# Mutating a nanobody against a Macrostomum lignano THAP-type domain-containing protein

Target: MTASRRQCAAYGCQNYTNKCPAQTRFHRFPENRERCEDWARRIFRSDLLGKKNEARWKNAVVCSHHFPDSMYVCPDQRHEPGVRLMPTAYPTLQLYKETAEPYRCS

Starting nanobody, numbered sequentially along the chain: EVQLQASGGGLVQPGGSLRLSCAASGIIGKIYFESWYRQAPGKQREVVATIFSDGTTYYQDSVEGRFTISRDMAKNTVYLQMNSLKPEDTAVYFCNAAVSSRYLRDYWGQGTQVTVSS

Computed backbone of the complex, before any changes:
């Protein structure tokens, strides 16, 4: 028996594997340890960093809304089941953490 | 434009200390996190330390307890205090800032050489 529902690991994301917008896909953390650390930093999950937390990576997923077209092998098919990220992909979109901002003037 | 200026590298004996500085300017958006990386000859670039916008820090196992990352908000500068330096710490050190505006984007400073030898 495996968990049938997993939440996107990105901080604040409310997409679940069984409760999300149509054509949302979920991607597992990569195999390379250094890339896993990079993904964890980018999705603002410092609680996944450190050797004691690395076991959590094998079940962690990040939904497709956090990846631009350039991160997909075949961007035109990014909504299809089984779609693949580039081997060097990392999340960049819709990543947010409420914090103080020293130079915000936009 | 965004600019990161890294400084503070040099030659030290084993057991010595150095403080690296990374001054940021021209940032538009939220600084999400800042990191120090290093790259030794013949090796891949690796993360040494990260400081997140909420103040949380992370360290590579090999430097934890010896290195401290910190931030001076008034100067918009991130520091890496490196104590108890070992020859294996010899590398070019790079600072990085991940800035979120429309999307999360990396900015990199120039490398600064740290050499630890007797």
């Amino acid at each position: 028996m495996t968990a049938s529902r997993r939440q996107c690991a990105a901080y604040g994301c409310q997409n679940y594997t069984n409760k999300c917008p149509a054509q949302t896909r979920f991607h597992r953390f990569p195999e390379n340890r250094e890339r896993c650390e990079d993904w964890a930093r980018r999705i603002f999950r410092s609680d996944l960093l450190g050797k004691k937390n690395e076991a959590r990576w094998k079940n962690a997923v990040v939904c497709s809304h956090h990846f631009p077209d350039s991160m997909y092998v075949c961007p035109d098919q990014r909504h299809e089941p089984g779609v693949r990220l580039m081997p060097t992909a990392y999340p960049t979109l819709q990543l947010y953490k409420e914090t103080a901002e020293p130079y915000r003037c936009s | 434009e965004v600019q990161l200026q890294a400084s503070g590298g040099g030659l030290v004996q084993p057991g010595g200390s150095l403080r690296l500085s990374c001054a940021a300017s021209g940032i538009i958006g939220k600084i999400y996190f800042e990191s120090w990386y290093r790259q030794a000859p013949g090796k891949q670039r690796e993360v040494v330390a990260t400081i997140f916008s909420d103040g949380t820090t992370y360290y590579q196992d090999s430097v934890e307890g010896r290195f401290t990352i910190s931030r001076d908000m008034a100067k918009n500068t991130v520091y890496l205090q490196m104590n108890s330096l070992k020859p294996e710490d010899t590398a070019v050190y790079f600072c990085n800032a991940a800035v979120s505006s429309r999307y999360l984007r990396d900015y990199w400073g120039q490398g600064t050489q740290v050499t630890v030898s007797s």

All structures here were predicted, and every binding outcome was computed from them rather than measured.

## Tyrosine 32 to glutamate, phenylalanine 33 to glutamine

This candidate seemed, in the prediction, to bind far less strongly than the starting template. In CDR1, Tyr32 had lain against target Phe44, Leu95, Tyr96 and Lys97, hydrogen-bonding to the Tyr96 backbone, while Phe33 rested on Arg41 and Arg42. With both rings gone, no reliable pose emerged, though either mutation could have been responsible.

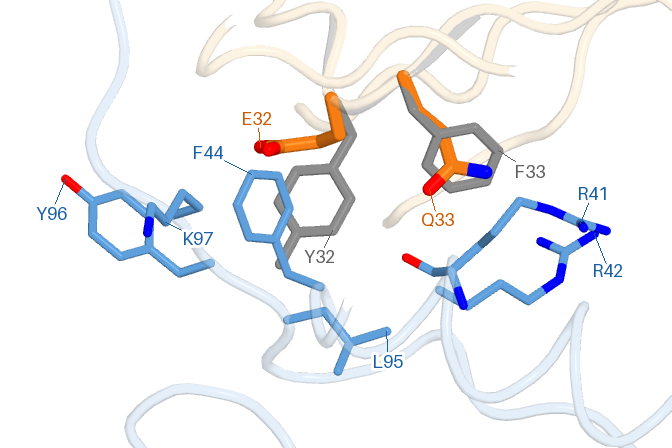
Glu32 and Gln33 overlaid on the template's pose near target Arg41, Arg42 and Tyr96, with old side chains gray, new ones orange and target residues blue. The close-ups each come from a single predicted structure, whose polar contacts are dashed; the text counts only contacts that most of the models share.

## Serine 53 to arginine, aspartate 54 to glycine, tyrosine 58 to phenylalanine

Modelled binding fell steeply after these CDR2 mutations, and the binder's placement became uncertain. Ser53 had only grazed the target, but Asp54 had leaned on target Phe44, and Tyr58 had touched Leu49 and hydrogen-bonded to Glu37. Phenylalanine lacks the hydroxyl for such a bond, one of several possible causes.

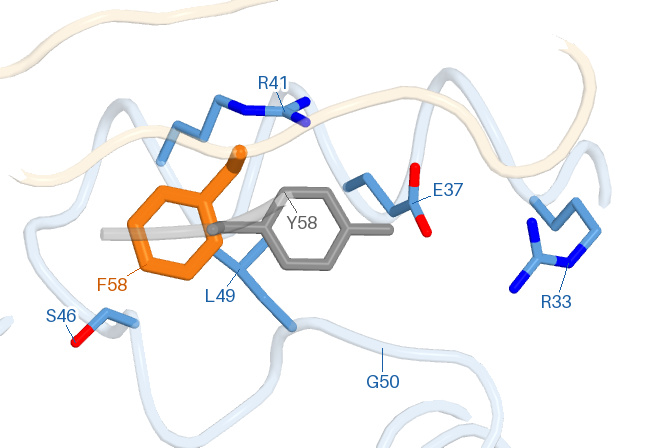
Tyrosine 58 to phenylalanine, near target Glu37 and Leu49.

## Lysine 30 to tryptophan, threonine 50 to tryptophan, serine 53 to threonine

These mutations strongly disfavored predicted binding, leaving no dependable pose. Lys30 had contacted target Tyr96 and Glu101, and Thr50 had sat against Arg41. A bulky indole replacing that small threonine may have crowded the interface.

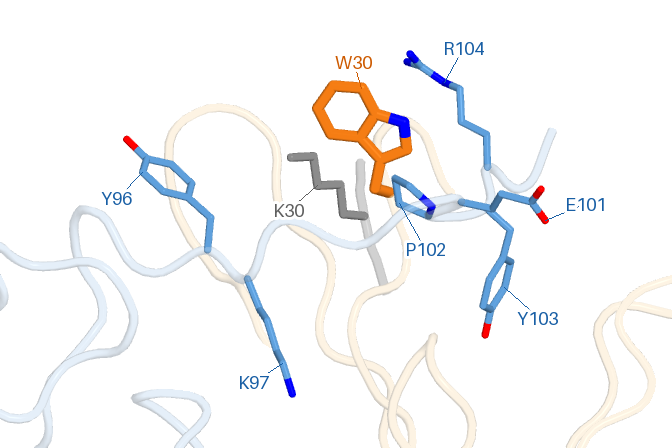
Lysine 30 to tryptophan, near target Tyr96 and Glu101.

## Phenylalanine 33 to tyrosine, leucine 104 to valine

The candidate was predicted to bind much more weakly than the template, without a settled pose. Leu104 in CDR3 had nestled against target Arg42, Thr92 and Leu95, forming a backbone-to-backbone hydrogen bond with Thr92. Valine may have been too short, or the added hydroxyl at 33 poorly accommodated.

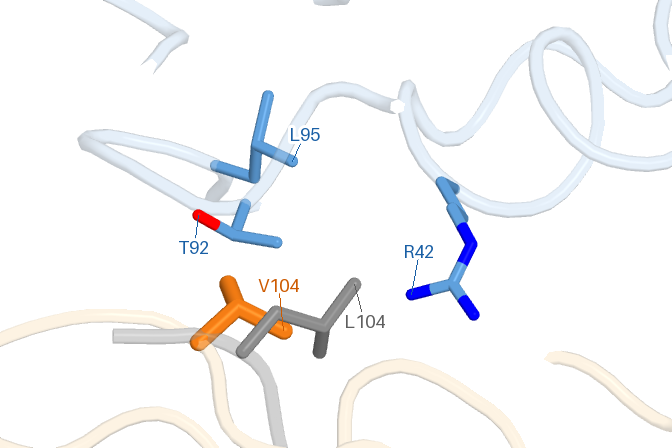
Leucine 104 to valine, near target Arg42, Thr92 and Leu95.

## Tyrosine 103 to glutamate

Computed binding moved upward. The CDR3 tyrosine had merely brushed target Thr92 and Leu93, whereas glutamate packed against both and hydrogen-bonded to Thr92. A flexible hydrogen-bond acceptor apparently suited this loop better than a ring, and the candidate became the template.

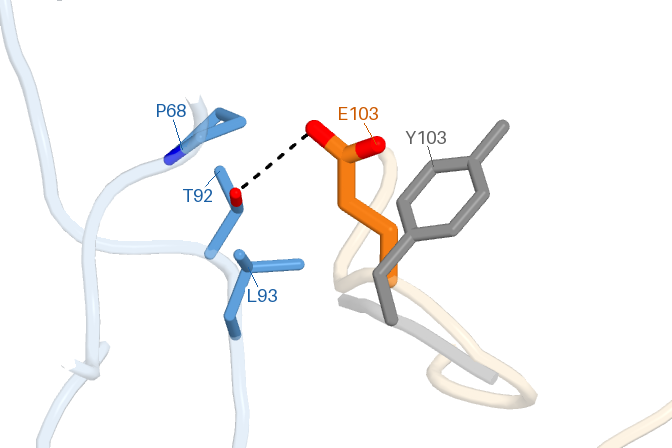
Tyrosine 103 to glutamate, near target Thr92 and Leu93.

## Isoleucine 28 to threonine, glutamate 103 to tyrosine, arginine 105 to proline

This combination heavily disfavored modelled binding, and no convincing pose remained. It removed the glutamate that bonded to target Thr92. Ile28 and Arg105 had made little contact, but proline could have distorted the backbone beside Leu104.

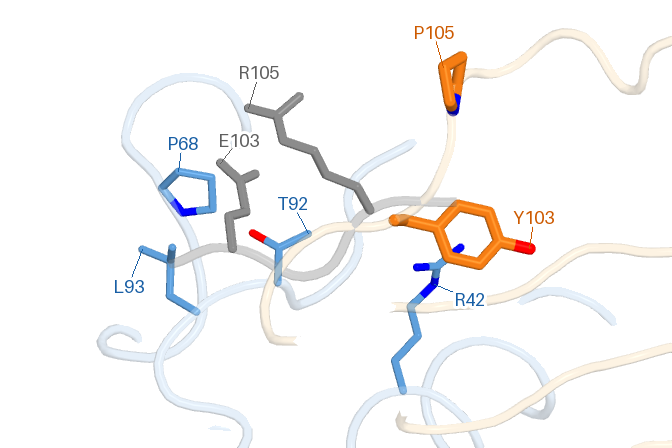
Tyr103 and Pro105 overlaid on the template's pose near target Arg42, Thr92 and Leu93.

## Phenylalanine 52 to isoleucine

The Ile52 candidate appeared far weaker than the template in the prediction and could not be placed reliably. Phe52 in CDR2 had spanned target Arg41, Phe44, Ser46 and Leu49. Since isoleucine is also hydrophobic, this lone mutation suggested that the ring's broad, flat shape mattered.

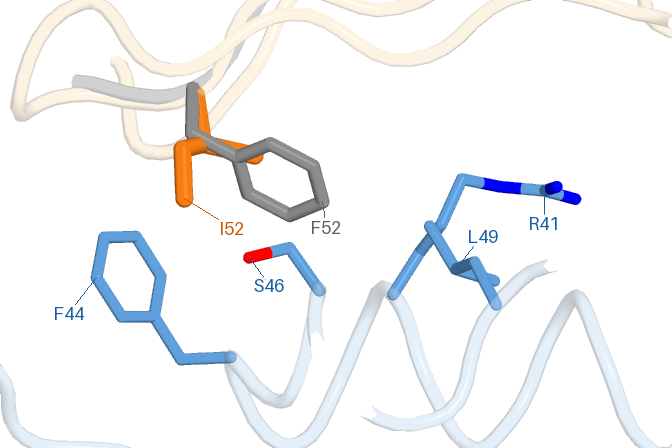
Ile52 overlaid on the template's pose near target Arg41, Phe44, Ser46 and Leu49.

## Isoleucine 28 to valine, aspartate 106 to valine

Predicted binding dropped sharply, with no trustworthy pose. Ile28 was peripheral, while Asp106 in CDR3 had formed a salt bridge with target Arg42. Losing that charge pair seemed the likelier cause.

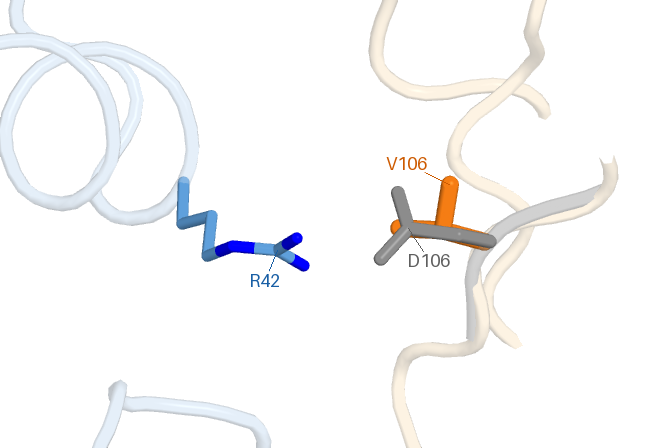
Val106 overlaid on the template's pose near target Arg42.

## Phenylalanine 33 to tyrosine, tyrosine 58 to isoleucine, leucine 104 to phenylalanine

Together these strongly disfavored computed binding and left the pose unresolved. Phe33 and Leu104 had both pressed on target Arg42, and Tyr58 had covered Leu49 and Gly50. Enlarging two side chains around one arginine may have overfilled the site.

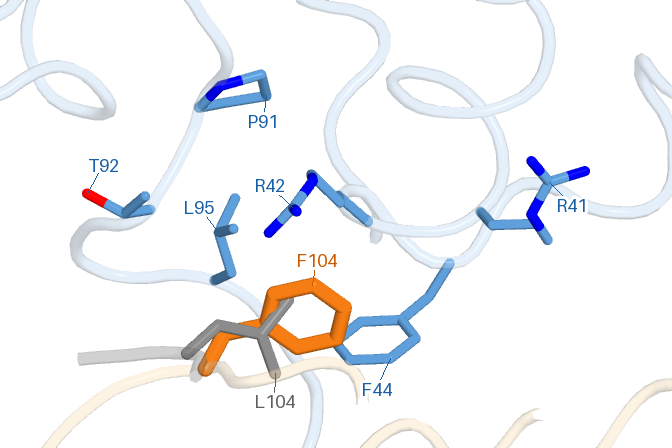
Leucine 104 to phenylalanine, near target Arg41, Arg42 and Leu95.

## Serine 53 to asparagine, leucine 104 to phenylalanine

This candidate also looked much weaker than the template, with no credible predicted pose. Ser53 had only skimmed target Phe44, so suspicion fell on Phe104, whose rigid ring may not have fitted where leucine did.

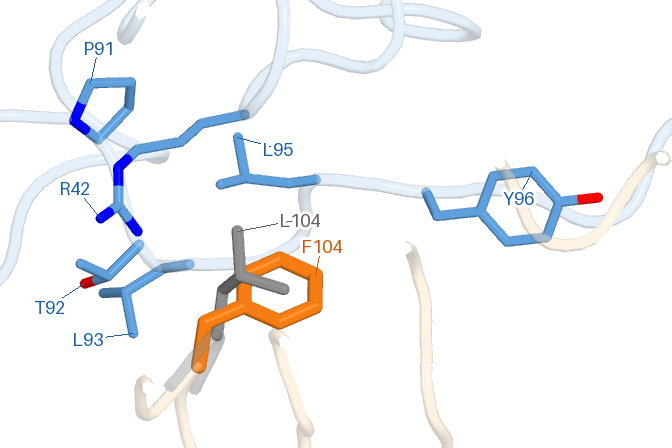
Leucine 104 to phenylalanine, near target Arg42, Thr92 and Leu95.

## Lysine 30 to tyrosine

Modelled binding moved neither up nor down appreciably. Lys30 now only grazed target Tyr96; tyrosine instead lay against Pro102, and framework Met73 gained contact with target Glu101. These peripheral contacts apparently added little, and the template kept lysine.

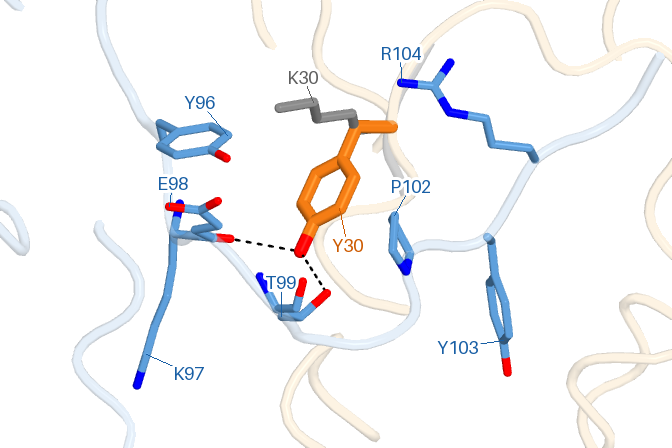
Lysine 30 to tyrosine, near target Tyr96 and Pro102.

## Phenylalanine 33 to tyrosine, phenylalanine 52 to aspartate

The pair greatly disfavored predicted binding, and the model found no firm pose. Both rings had rested on target Arg41. Aspartate might complement an arginine, but probably could not replace Phe52's packing against Phe44 and Leu49.

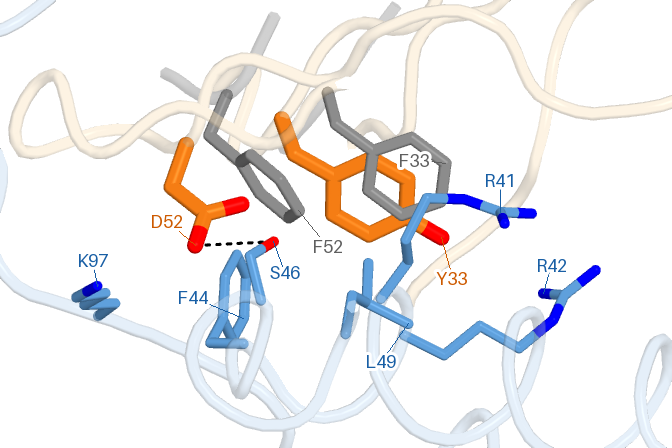
Phenylalanine 33 to tyrosine and phenylalanine 52 to aspartate, near target Arg41, Arg42 and Phe44.

## Glycine 29 to leucine, phenylalanine 52 to proline

This candidate was expected to bind far less strongly than the template. It adopted a different pose, with Pro52 just reaching target Met86, while position 29 made no consistent contact before or after. The ring at 52 again appeared to anchor the binder.

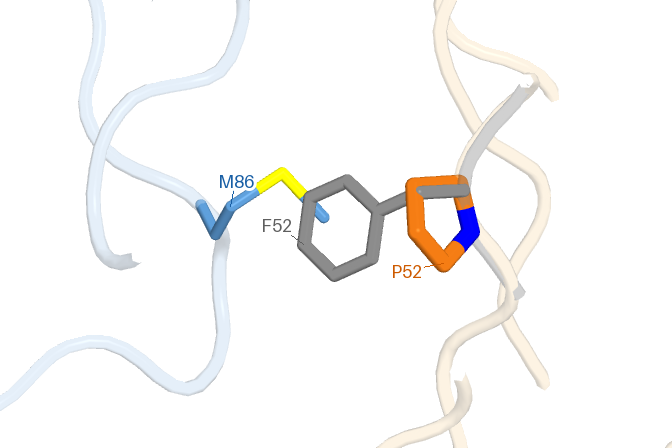
Phenylalanine 52 to proline near target Met86, with the template overlaid on the candidate's pose.

## Threonine 56 to asparagine, serine 100 to glutamine, arginine 102 to tyrosine

Computed binding rose, and the candidate became the template. In CDR3, Gln100 lightly touched target Thr92, Gln94 and Leu95, where serine had reached only Leu95. Position 56 still grazed Ser46, and 102 still grazed Leu93. Such faint contacts did not explain the gain or single out a mutation.

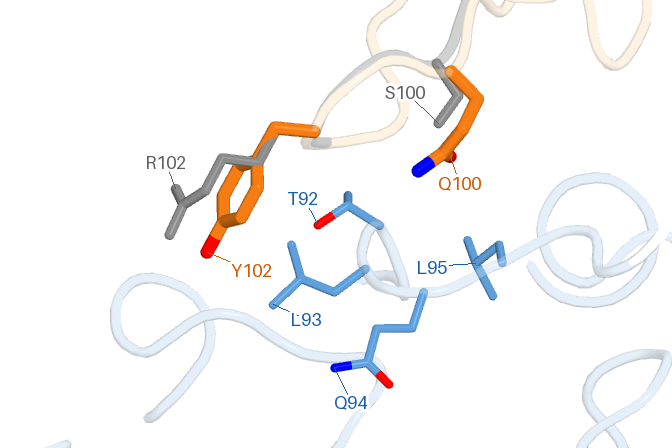
Serine 100 to glutamine and arginine 102 to tyrosine, near target Thr92 through Leu95.

## Aspartate 54 to phenylalanine, tyrosine 58 to phenylalanine, tyrosine 102 to isoleucine

These mutations markedly disfavored modelled binding. The pose shifted, with Phe54 contacting target Tyr96 as well as Phe44, and Ile102 still skimming Leu93. Phe58 retained Leu49 and Gly50 but lost the hydrogen bond to Glu37. Whichever change was responsible, the added packing did not compensate.

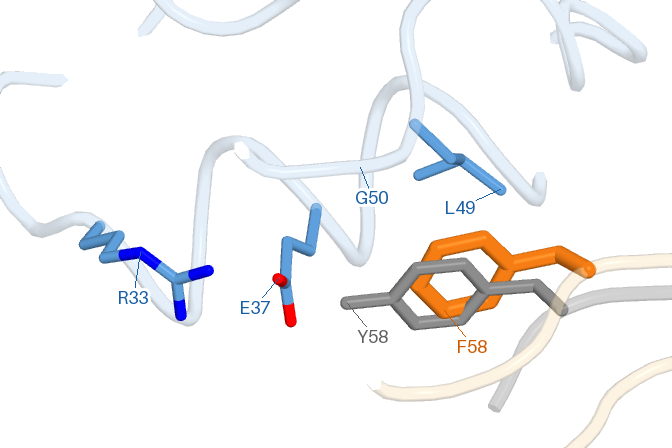
Tyrosine 58 to phenylalanine, near target Glu37, Leu49 and Gly50.

## Tyrosine 58 to tryptophan, leucine 104 to phenylalanine

The candidate seemed far weaker than the template in the prediction, and its pose was uncertain. Tryptophan removed the hydroxyl that had served target Glu37, and phenylalanine again replaced the leucine beside Arg42. Every Phe104 candidate had fared poorly, although none carried that mutation alone.

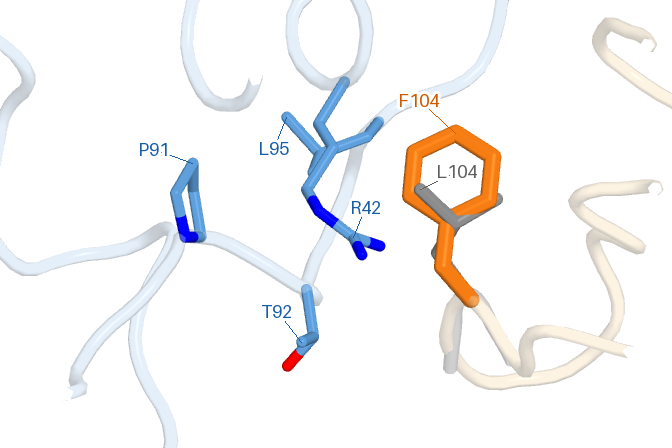
Leucine 104 to phenylalanine, near target Arg42, Thr92 and Leu95.

## Isoleucine 28 to threonine, tyrosine 32 to serine

Predicted binding moved upward, and both mutations were kept. Position 28 made no lasting contact either way. Tyr32 had packed against target Leu95 and Tyr96 and hydrogen-bonded to their backbones, whereas serine only brushed Phe44. The pose shifted, and framework Val47 lost contact with Arg41.

Lost contacts could not explain an improvement, though the smaller side chain may have let the binder settle differently. The ring at 32 was evidently dispensable here, so the first candidate's trouble may have come from the glutamate's charge or from losing Phe33.

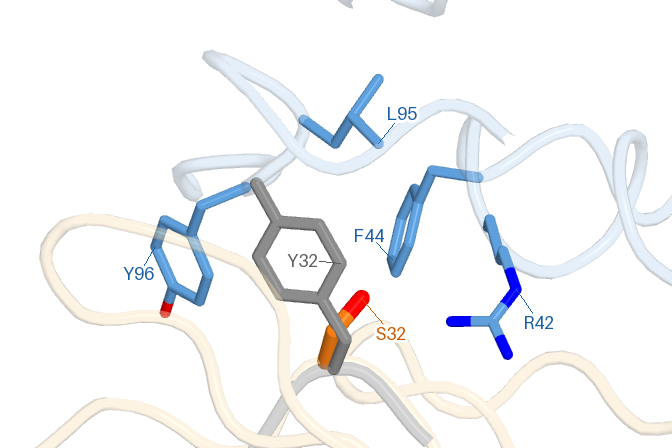
Tyrosine 32 to serine, near target Phe44, Leu95 and Tyr96.

## The final design and the target's preferences

The best design carried Thr28, Ser32, Asn56, Gln100, Tyr102 and Glu103. It had a confidently modelled interface and was predicted to bind far better than the starting nanobody.

Final sequence: EVQLQASGGGLVQPGGSLRLSCAASGITGKISFESWYRQAPGKQREVVATIFSDGNTYYQDSVEGRFTISRDMAKNTVYLQMNSLKPEDTAVYFCNAAVQSYELRDYWGQGTQVTVSS

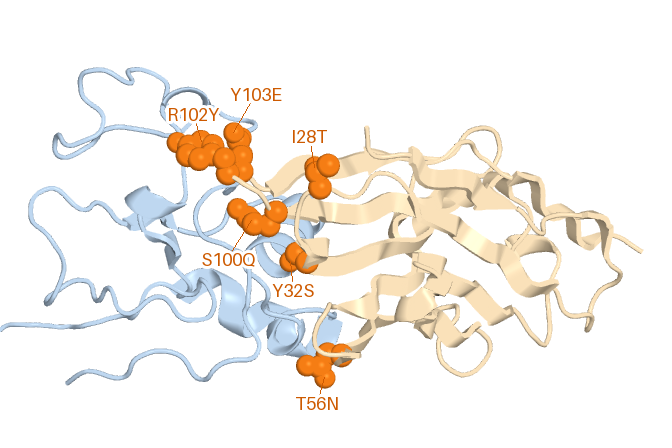
The final complex, with the target pale blue, the binder pale orange and the mutated side chains as orange spheres.

The predictions favored a binder that gripped two neighboring features. Around the target's helical Arg41 and Arg42, they favored phenylalanines at 33 and 52, a small threonine at 50 and an aspartate at 106 to pair with Arg42. Asp54 and Tyr58 extended this surface over target Phe44, Leu49 and Gly50. Along the target loop from Thr92 to Tyr96, they favored leucine at 104 and a hydrogen-bonding glutamate at 103, with Gln100 and Lys30 resting against Tyr96.

The clearest thing to avoid was losing the ring at 52. Changes at 33, 58, 104 and 106 also accompanied large predicted losses, though always alongside other mutations. Room for variation lay mainly at the edges, at 28, 30, 56, 100 and 102, and at 32, where a small serine was accepted.